# An antibody Fv against a Dadabacteria transcriptional repressor

A glutamate on a target loop stands out at this site, contacted by both chains of the starting antibody. The target is a transcriptional repressor from a Dadabacteria bacterium, possibly just one domain of it.

Target: MEICRPRRTFADFVEACREAGLSPTPQREVIYSVLAASEDHPTADEVHQRVREVDRRISLATVYRNLRLFADAGLIEEVATGGNFARYDANQATHYHLVCKRCGSVADVAADVLPDVGNVRRVVEGFEVQDLKVNLLGLCAACRAASEA

Starting Fv: VH: EVQLQESGPSLVKPSQTLSLTCSVTGDSDTSYYRSWIRKFPGNKLEYMGYISYSGNTLYHPSLKSRISITRDTSKNQYYLQLNSVTTEDTATYYCASLQQGVWGAGTTVTVSS VL: DIVLTQSPATLSVTPGDSVSLSCRASQSVIIALHWYQQKSHESPRLLIKYAKVLLSGIPSRFSGSGSGTDFTLSINSVETEDFGMYFCQQQLQELYTFGGGTKLEIK

Modelled complex:
Amino acid sequence: MEICRPRRTFADFVEACREAGLSPTPQREVIYSVLAASEDHPTADEVHQRVREVDRRISLATVYRNLRLFADAGLIEEVATGGNFARYDANQATHYHLVCKRCGSVADVAADVLPDVGNVRRVVEGFEVQDLKVNLLGLCAACRAASEA
Amino acid sequence: EVQLQESGPSLVKPSQTLSLTCSVTGDSDTSYYRSWIRKFPGNKLEYMGYISYSGNTLYHPSLKSRISITRDTSKNQYYLQLNSVTTEDTATYYCASLQQGVWGAGTTVTVSS
Amino acid sequence: DIVLTQSPATLSVTPGDSVSLSCRASQSVIIALHWYQQKSHESPRLLIKYAKVLLSGIPSRFSGSGSGTDFTLSINSVETEDFGMYFCQQQLQELYTFGGGTKLEIK
Repeated sequence: MEICRPRRTFADFVEACREAGLSPTPQREVIYSVLAASEDHPTADEVHQRVREVDRRISLATVYRNLRLFADAGLIEEVATGGNFARYDANQATHYHLVCKRCGSVADVAADVLPDVGNVRRVVEGFEVQDLKVNLLGLCAACRAASEA
Repeated sequence: EVQLQESGPSLVKPSQTLSLTCSVTGDSDTSYYRSWIRKFPGNKLEYMGYISYSGNTLYHPSLKSRISITRDTSKNQYYLQLNSVTTEDTATYYCASLQQGVWGAGTTVTVSS
Repeated sequence: DIVLTQSPATLSVTPGDSVSLSCRASQSVIIALHWYQQKSHESPRLLIKYAKVLLSGIPSRFSGSGSGTDFTLSINSVETEDFGMYFCQQQLQELYTFGGGTKLEIK
């Protein structure tokens, strides 16, 4: 499956923190950089494992708290997976997610797969639409293969 | 241990298509990008683009009209196709998984009449 | 795109000298800046990730520092095996980019 994807883009971290009333502390720089450099959609625990490679003093609780602060501030997206653990995405470019209902895996898909949905912001009269999130729910190839066995 | 290895022609004529294969071993599945990078004579590195697990691609803007990166997950391979090559495409081509810190050995491709 | 500018382009030193290589980003990459060494006829080798984290097996004479836009790779007491090309690379924003490189050569 070949899908043309928009570029991954990321917030100006210092400016975004300032706008959200968050100090861009060294710990927050580490957590955000690790997430932003991640090519997958990690859970908080996976982010923590990678963060410990940079600074072993940063706890899982600190990582989780800051991921929630970043998500609340709009610097990152928390992707609901239907399971016990959310996954995180620092990509600011418009895109959608494929979410496996069984294993919780997350993959990106280009927004142009659903072009009419992208125009909802302009057709909702009298309502100021500020954001659009789209998750396509189903079963990944691995989970489909497992259920067919 | 993940290993990457490039294969393909060492000589391509101008205006033809350069096609390279990257074979991945020691990694049955990954969320990591599979990248192509090239090094020009003069030691300049250029990130050409990637393909992700989900098949998403991103290409260097200067190559966008003539580059294609594809994959075959059943063979654990991914591919570079660069159309309409010129002598300025002469370079050593690497496949890499940058988040894993793994590079192939590189293959030198000369574009010449 | 984030442009990475490395300086100097060439650095000629005698074994035993200590050196610093500069990488400047056109916009902040926070700490998502990595350093590679490439010797003749070899693939690039990752030395330092996230500005300062030395990979396993890399000699302790290598160190990295910086954040934001200004980064430095330092080699304390250069050894003959250290000569070659050094590249910085950012992994914050796609398209990923490399610096132009610094050639470390024997004086």

All structures and outcomes here are computed, with each predicted complex judged at its interface, and none is measured. Numbering is sequential along each chain. Binder residues are marked heavy or light; unmarked ones belong to the target.

## The Glu39 loop

Consider first heavy tyrosine 33 to aspartate, in CDR-H1. Predicted affinity falls far below the starting design's. The tyrosine packs against Glu39 and shares a backbone hydrogen bond with it, whereas the variant has no reliable pose. Losing the ring and placing a carboxylate beside a glutamate are both plausible costs.

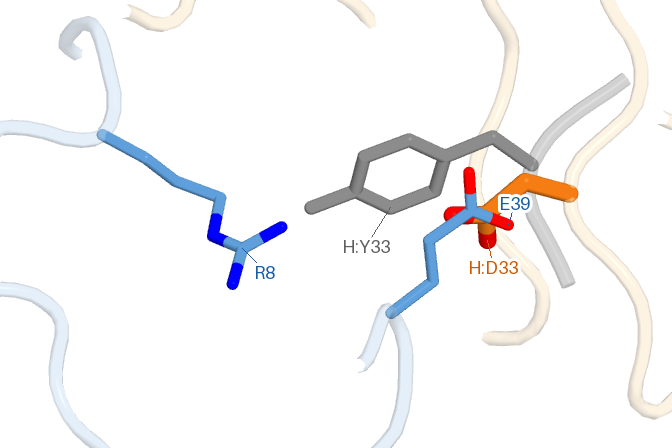
Heavy tyrosine 33 to aspartate, laid onto the earlier pose near Arg8 and Glu39, with the old side chain gray, the new one orange and target residues blue. Each close-up shows one of several predicted models, with close polar atoms joined by dashes; some don't hold up in repeat predictions, and the text doesn't count them.

Heavy tyrosine 33 to glutamate, with light isoleucine 31 to leucine, is expected to lower affinity sharply. Light Ile31 normally rests on Val30 and Ser33, but this variant cannot be placed with confidence. Charge repulsion from Glu39 would fit both acidic substitutions, although the leucine may contribute.

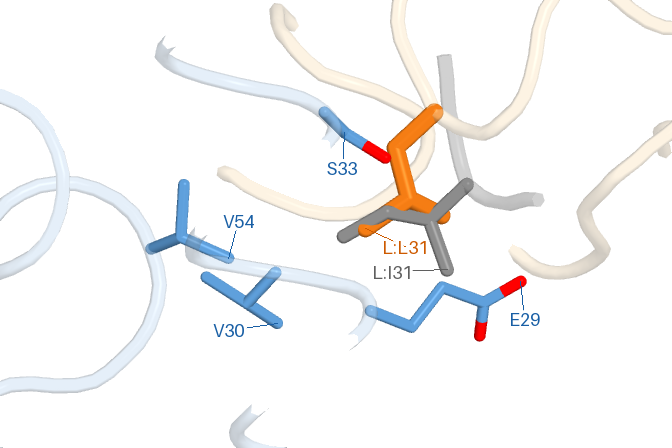
Light isoleucine 31 to leucine, with Glu29, Val30, Ser33 and Val54.

Relative to the starting design, heavy tyrosine 33 to alanine plus light glutamine 27 to valine is predicted to bind better. The alanine still packs against Glu39, and the valine grazes Ala11 where the glutamine had no steady contact. The pose shifts: heavy Ser35 and heavy Tyr47 gain hydrogen bonds to Glu39, while heavy Ser54 and heavy Gln99 lose theirs to the target backbone. A small, neutral side chain may let the glutamate reach new partners. Both substitutions carry forward.

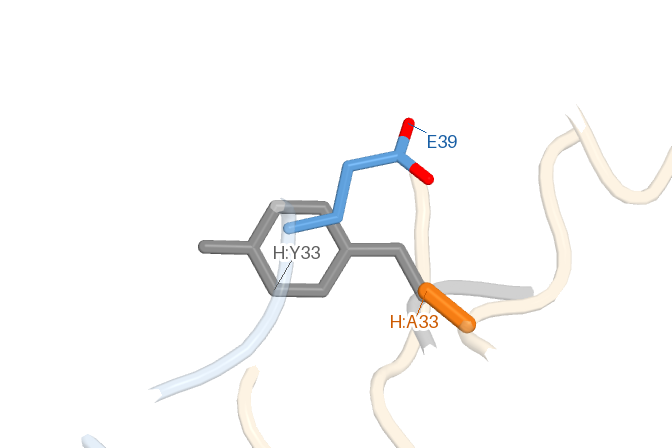
Heavy tyrosine 33 to alanine beside Glu39, with the old binder laid onto the new pose.

The next step changes heavy tyrosine 50 to methionine and heavy glutamine 99 to methionine. Predicted affinity rises over the best design so far. Heavy Met99, in CDR-H3, lies against Ser38, Glu39 and Asp40, which the glutamine only brushed; its flexible, nonpolar chain may follow the loop more closely. Heavy Met50 gives up the tyrosine's packing and hydrogen bond at Glu39 and just reaches Arg5. The new hydrogen bonds to Glu39 also go, but heavy Thr57 pairs its backbone with Ile3. Both methionines stay, with their separate effects unknown.

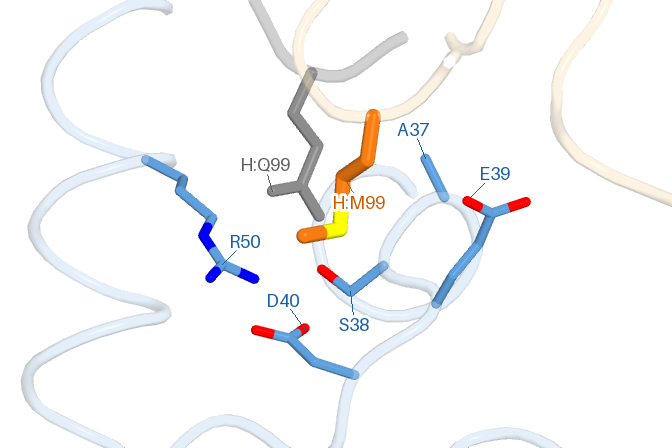
Heavy glutamine 99 to methionine, with Ala37, Ser38, Glu39, Asp40 and Arg50.

## The amino-terminal loop and the Asp108 strand

Light valine 53 to tyrosine, with light leucine 92 to phenylalanine, is expected to weaken binding greatly. The tyrosine keeps the valine's contact with Val54 but loses Glu53. In CDR-L3, the leucine packs on Phe10 and Tyr32 and shares a backbone hydrogen bond with Arg8. The phenylalanine instead meets Arg8, Thr9, Tyr32 and Ala36, without that bond. Hydrogen bonds to Ile3 and Phe10 also disappear, suggesting that added bulk disturbs the fit along this loop.

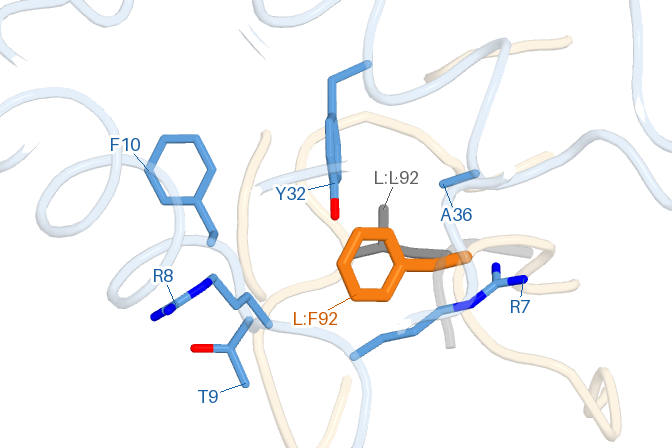
Light leucine 92 to phenylalanine, with Arg8, Thr9, Phe10, Tyr32 and Ala36.

Against the best design so far, light leucine 92 to glutamate plus light leucine 95 to tyrosine is predicted to bind far worse. No dependable pose emerges. A charge may suit the aromatic patch of Phe10 and Tyr32 poorly, but the tyrosine, replacing a leucine that skims Arg7, could also be responsible.

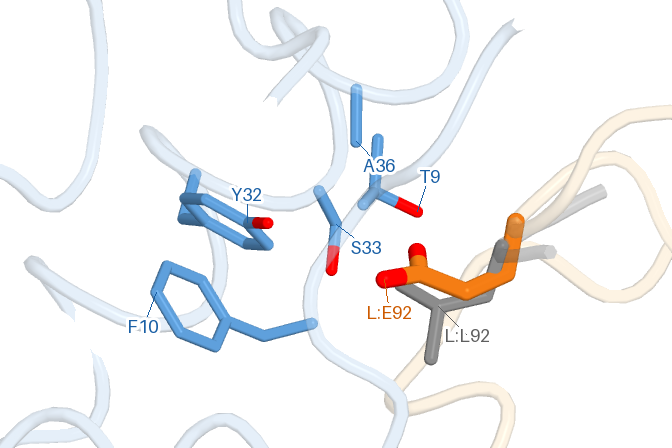
Light leucine 92 to glutamate, with Phe10, Tyr32, Ser33 and Ala36.

Take heavy alanine 33 to lysine with heavy asparagine 56 to histidine. Predicted affinity is about unchanged. In a shifted pose, the lysine packs against Glu39 and forms a salt bridge with Asp108. The histidine touches Asp108 and Ala110, but lacks the asparagine's Arg5 contact and hydrogen bond to the Asp108 backbone. Gains and losses may cancel, and neither substitution is kept.

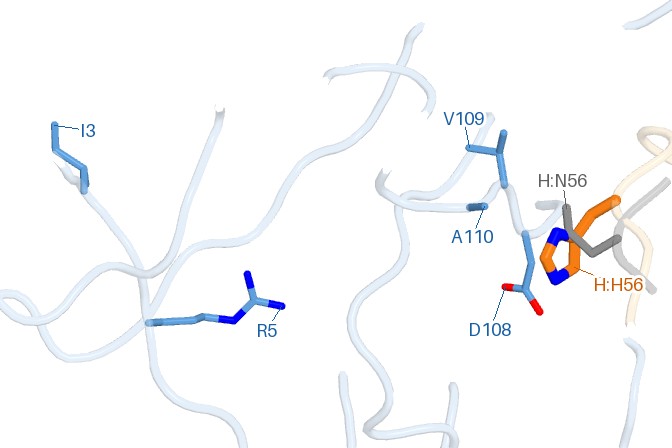
Heavy asparagine 56 to histidine, with Arg5, Asp108 and Ala110.

## The helical face

Light alanine 32 to leucine, with light valine 53 to threonine, is expected to lower affinity. The leucine packs on Ser33 and Ala37, where the alanine only grazed Ser33. The more polar threonine, however, loosens the contact with Glu53 and Val54, and light Gln93 loses its hydrogen bond to Phe10. Either crowding or weaker nonpolar packing could explain the result.

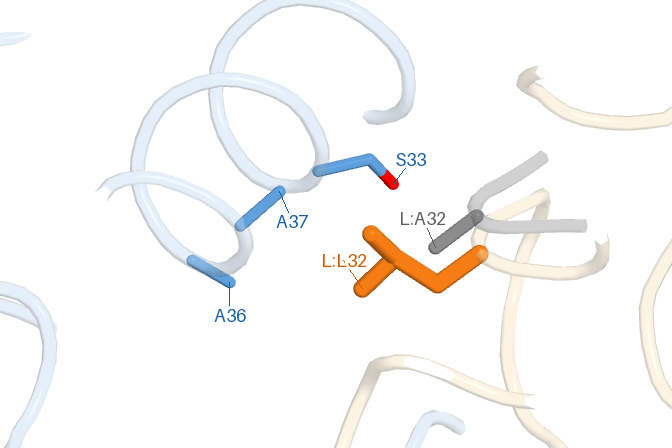
Light alanine 32 to leucine, with Ser33, Ala36 and Ala37.

Compared with the best design so far, light isoleucine 31 to tyrosine is predicted to bind worse. The tyrosine keeps Val30, adds Glu29 and trades packing on Ser33 for a backbone hydrogen bond. Further away, hydrogen bonds to Ile3 and Phe10 are lost, so the ring may unsettle the wider interface.

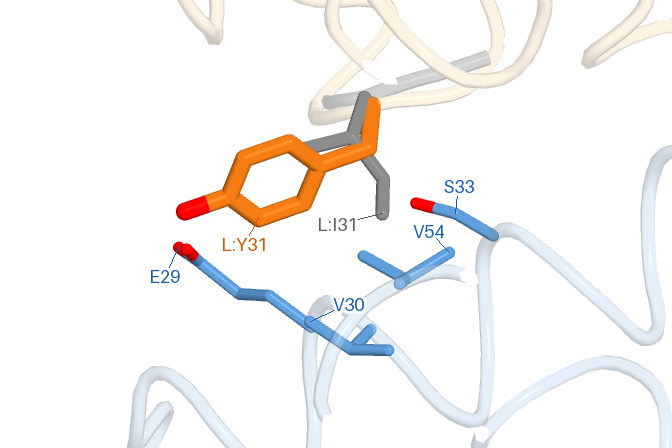
Light isoleucine 31 to tyrosine, with Glu29, Val30, Ser33 and Val54.

Consider light isoleucine 30 to leucine, in CDR-L1. Predicted affinity rises. Both isomers pack on Phe13, Glu29 and Tyr32, so the local contacts do not explain the gain. Elsewhere, heavy Ser54 gains a hydrogen bond to the Val106 backbone, and heavy Gly55 and heavy Asn56 bond to Ile3, although some contact with Glu39 and Phe10 is lost. The different branching may let the whole Fv seat better. The leucine carries forward.

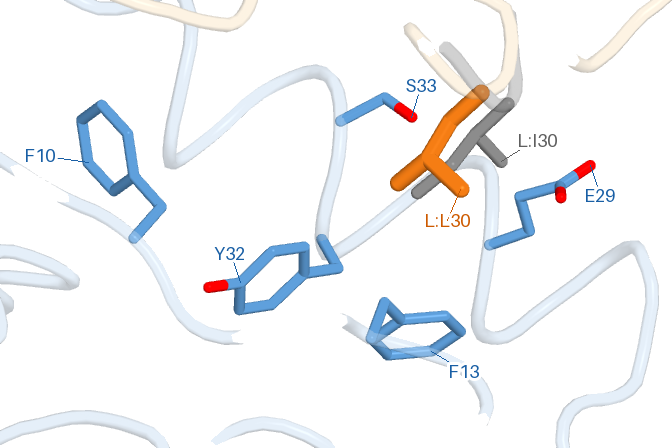
Light isoleucine 30 to leucine, with Phe13, Glu29 and Tyr32.

Heavy alanine 33 to proline, with light leucine 30 to methionine, is expected to reduce affinity steeply. The proline still meets Glu39, and the methionine adds Phe10 to the leucine's contacts. Yet the pose moves, and CDR-H2 loses contacts with Glu2 and Val106 while gaining others further along the strand. Proline's constrained backbone or methionine's extra reach could drive that movement.

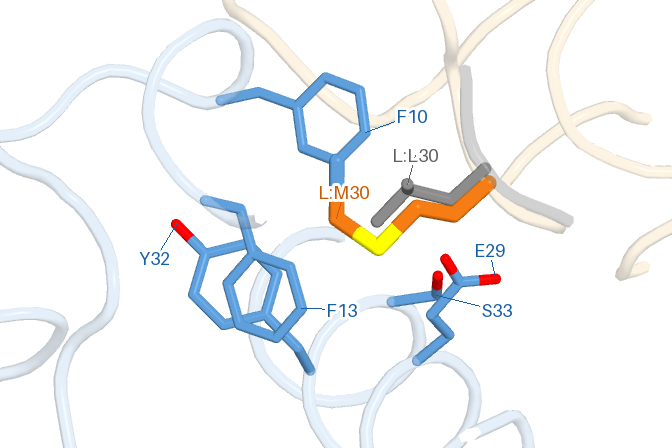
Light leucine 30 to methionine, with Phe10, Phe13, Glu29 and Tyr32.

Next to the best design so far, light leucine 30 to arginine plus light leucine 92 to phenylalanine is predicted to bind much worse. The model finds no trustworthy pose. Although Glu29 is nearby, a long, charged arginine may fit poorly against Phe13 and Tyr32, and the phenylalanine adds bulk to the same region.

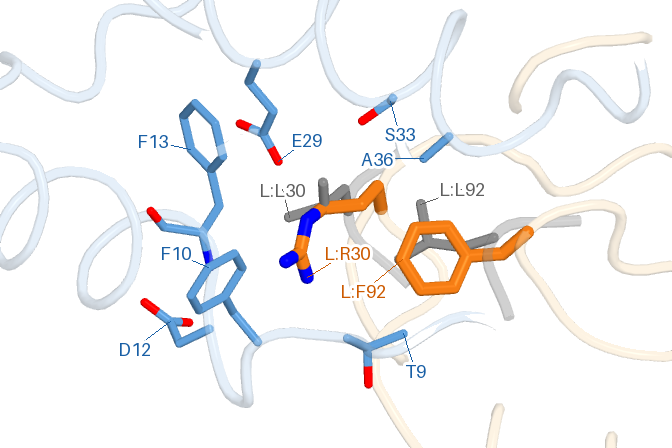
Light leucine 30 to arginine and light leucine 92 to phenylalanine, with Phe10, Phe13, Glu29 and Ala36.

## CDR-H2 and the rim

This step combines heavy serine 54 to glycine with light leucine 92 to phenylalanine. Predicted affinity drops. Glycine has no hydroxyl to bond to Val106 and only skims Ala107, Asp108 and Val109. The phenylalanine packs on Tyr32, where the leucine now makes only glancing contacts, but the pose shifts and heavy Gly55 and heavy Asn56 release Ile3. Every variant with light Phe92 fares worse, though each has a second substitution.

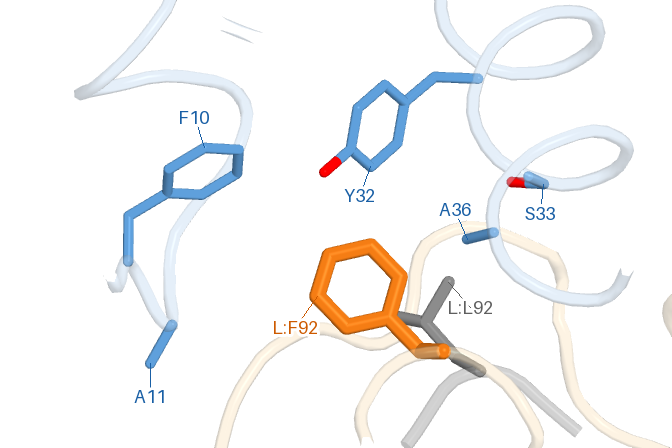
Light leucine 92 to phenylalanine, with Phe10, Tyr32, Ser33 and Ala36.

Heavy asparagine 56 to valine, with light glutamine 93 to serine, is expected to lower affinity substantially. The asparagine hydrogen-bonds to the backbones of Ile3 and Asp108 and packs on Arg5, Ala107 and Asp108. Valine retains only the Asp108 packing, in a shifted pose, and the serine loses a faint contact with Phe10. Removing the amide that links loop and strand is a plausible cause.

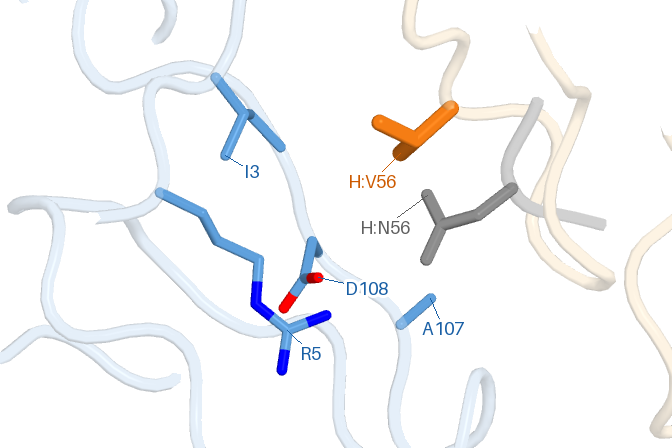
Heavy asparagine 56 to valine, with Ile3, Arg5, Ala107 and Asp108.

Relative to the best design so far, heavy tyrosine 32 to phenylalanine plus light valine 53 to isoleucine is predicted to bind far worse. The phenylalanine loses a marginal contact with Arg50, and the isoleucine packs on Val54 as the valine does. These small changes hardly explain the result, although CDR-H2 again loses hydrogen bonds to Ile3 and Val106.

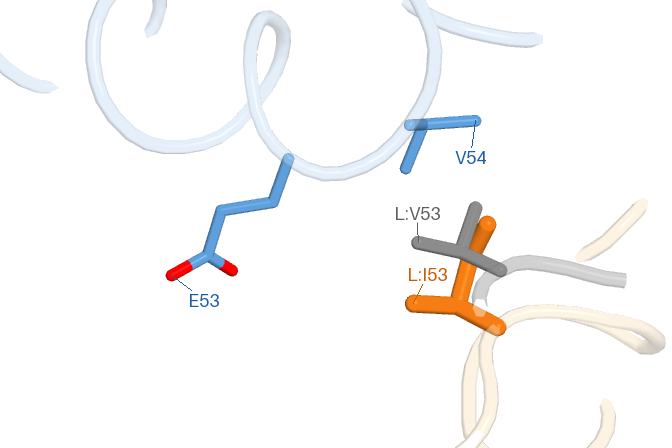
Light valine 53 to isoleucine, with Glu53 and Val54.

## The whole interface

The best design overall carries heavy Ala33, heavy Met50, heavy Met99, light Val27 and light Leu30. It has a confidently modelled interface and is predicted to bind far better than the starting Fv.

Final Fv: VH: EVQLQESGPSLVKPSQTLSLTCSVTGDSDTSYARSWIRKFPGNKLEYMGMISYSGNTLYHPSLKSRISITRDTSKNQYYLQLNSVTTEDTATYYCASLMQGVWGAGTTVTVSS VL: DIVLTQSPATLSVTPGDSVSLSCRASVSVLIALHWYQQKSHESPRLLIKYAKVLLSGIPSRFSGSGSGTDFTLSINSVETEDFGMYFCQQQLQELYTFGGGTKLEIK

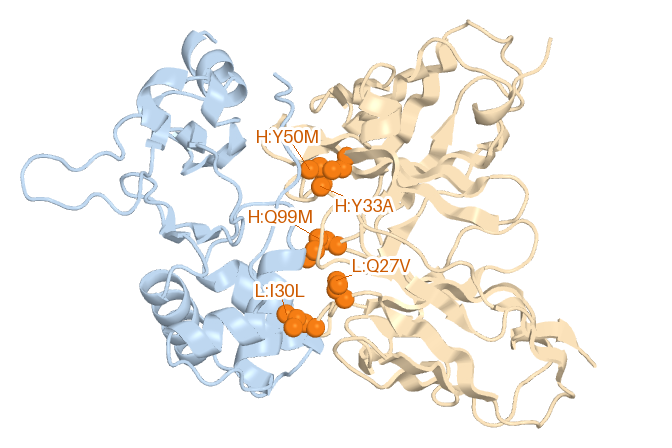
The final complex, with the target pale blue, the binder pale orange and side chains that differ from the start as orange spheres.

At the Glu39 loop, the predictions favor a small, neutral residue at heavy 33, with lysine tolerated in one pairing. Heavy Tyr47 supplies a hydrogen bond to Glu39, and heavy Met99 lies against Ser38 and Arg50. In CDR-H2, they favor the small, polar heavy Ser54 and heavy Asn56, which join heavy Gly55 and heavy Thr57 in bonding to the backbone of the target's amino-terminal loop and strand. Light Asp1 and light Glu94 complement that loop's arginines, and light Lys49 pairs with Glu53.

On the helical face, the predictions favor modest aliphatic side chains: leucine at light 30 and light 92, isoleucine at light 31 and valine at light 53, beside the broad packing of light Tyr50. They disfavor an acid at heavy 33 and tyrosine at light 31. Paired substitutions also argue, less directly, against proline at heavy 33 and bulk or charge at light 30 and light 92. Extra local packing tends not to pay in these models when it costs hydrogen bonds to the target's backbone elsewhere.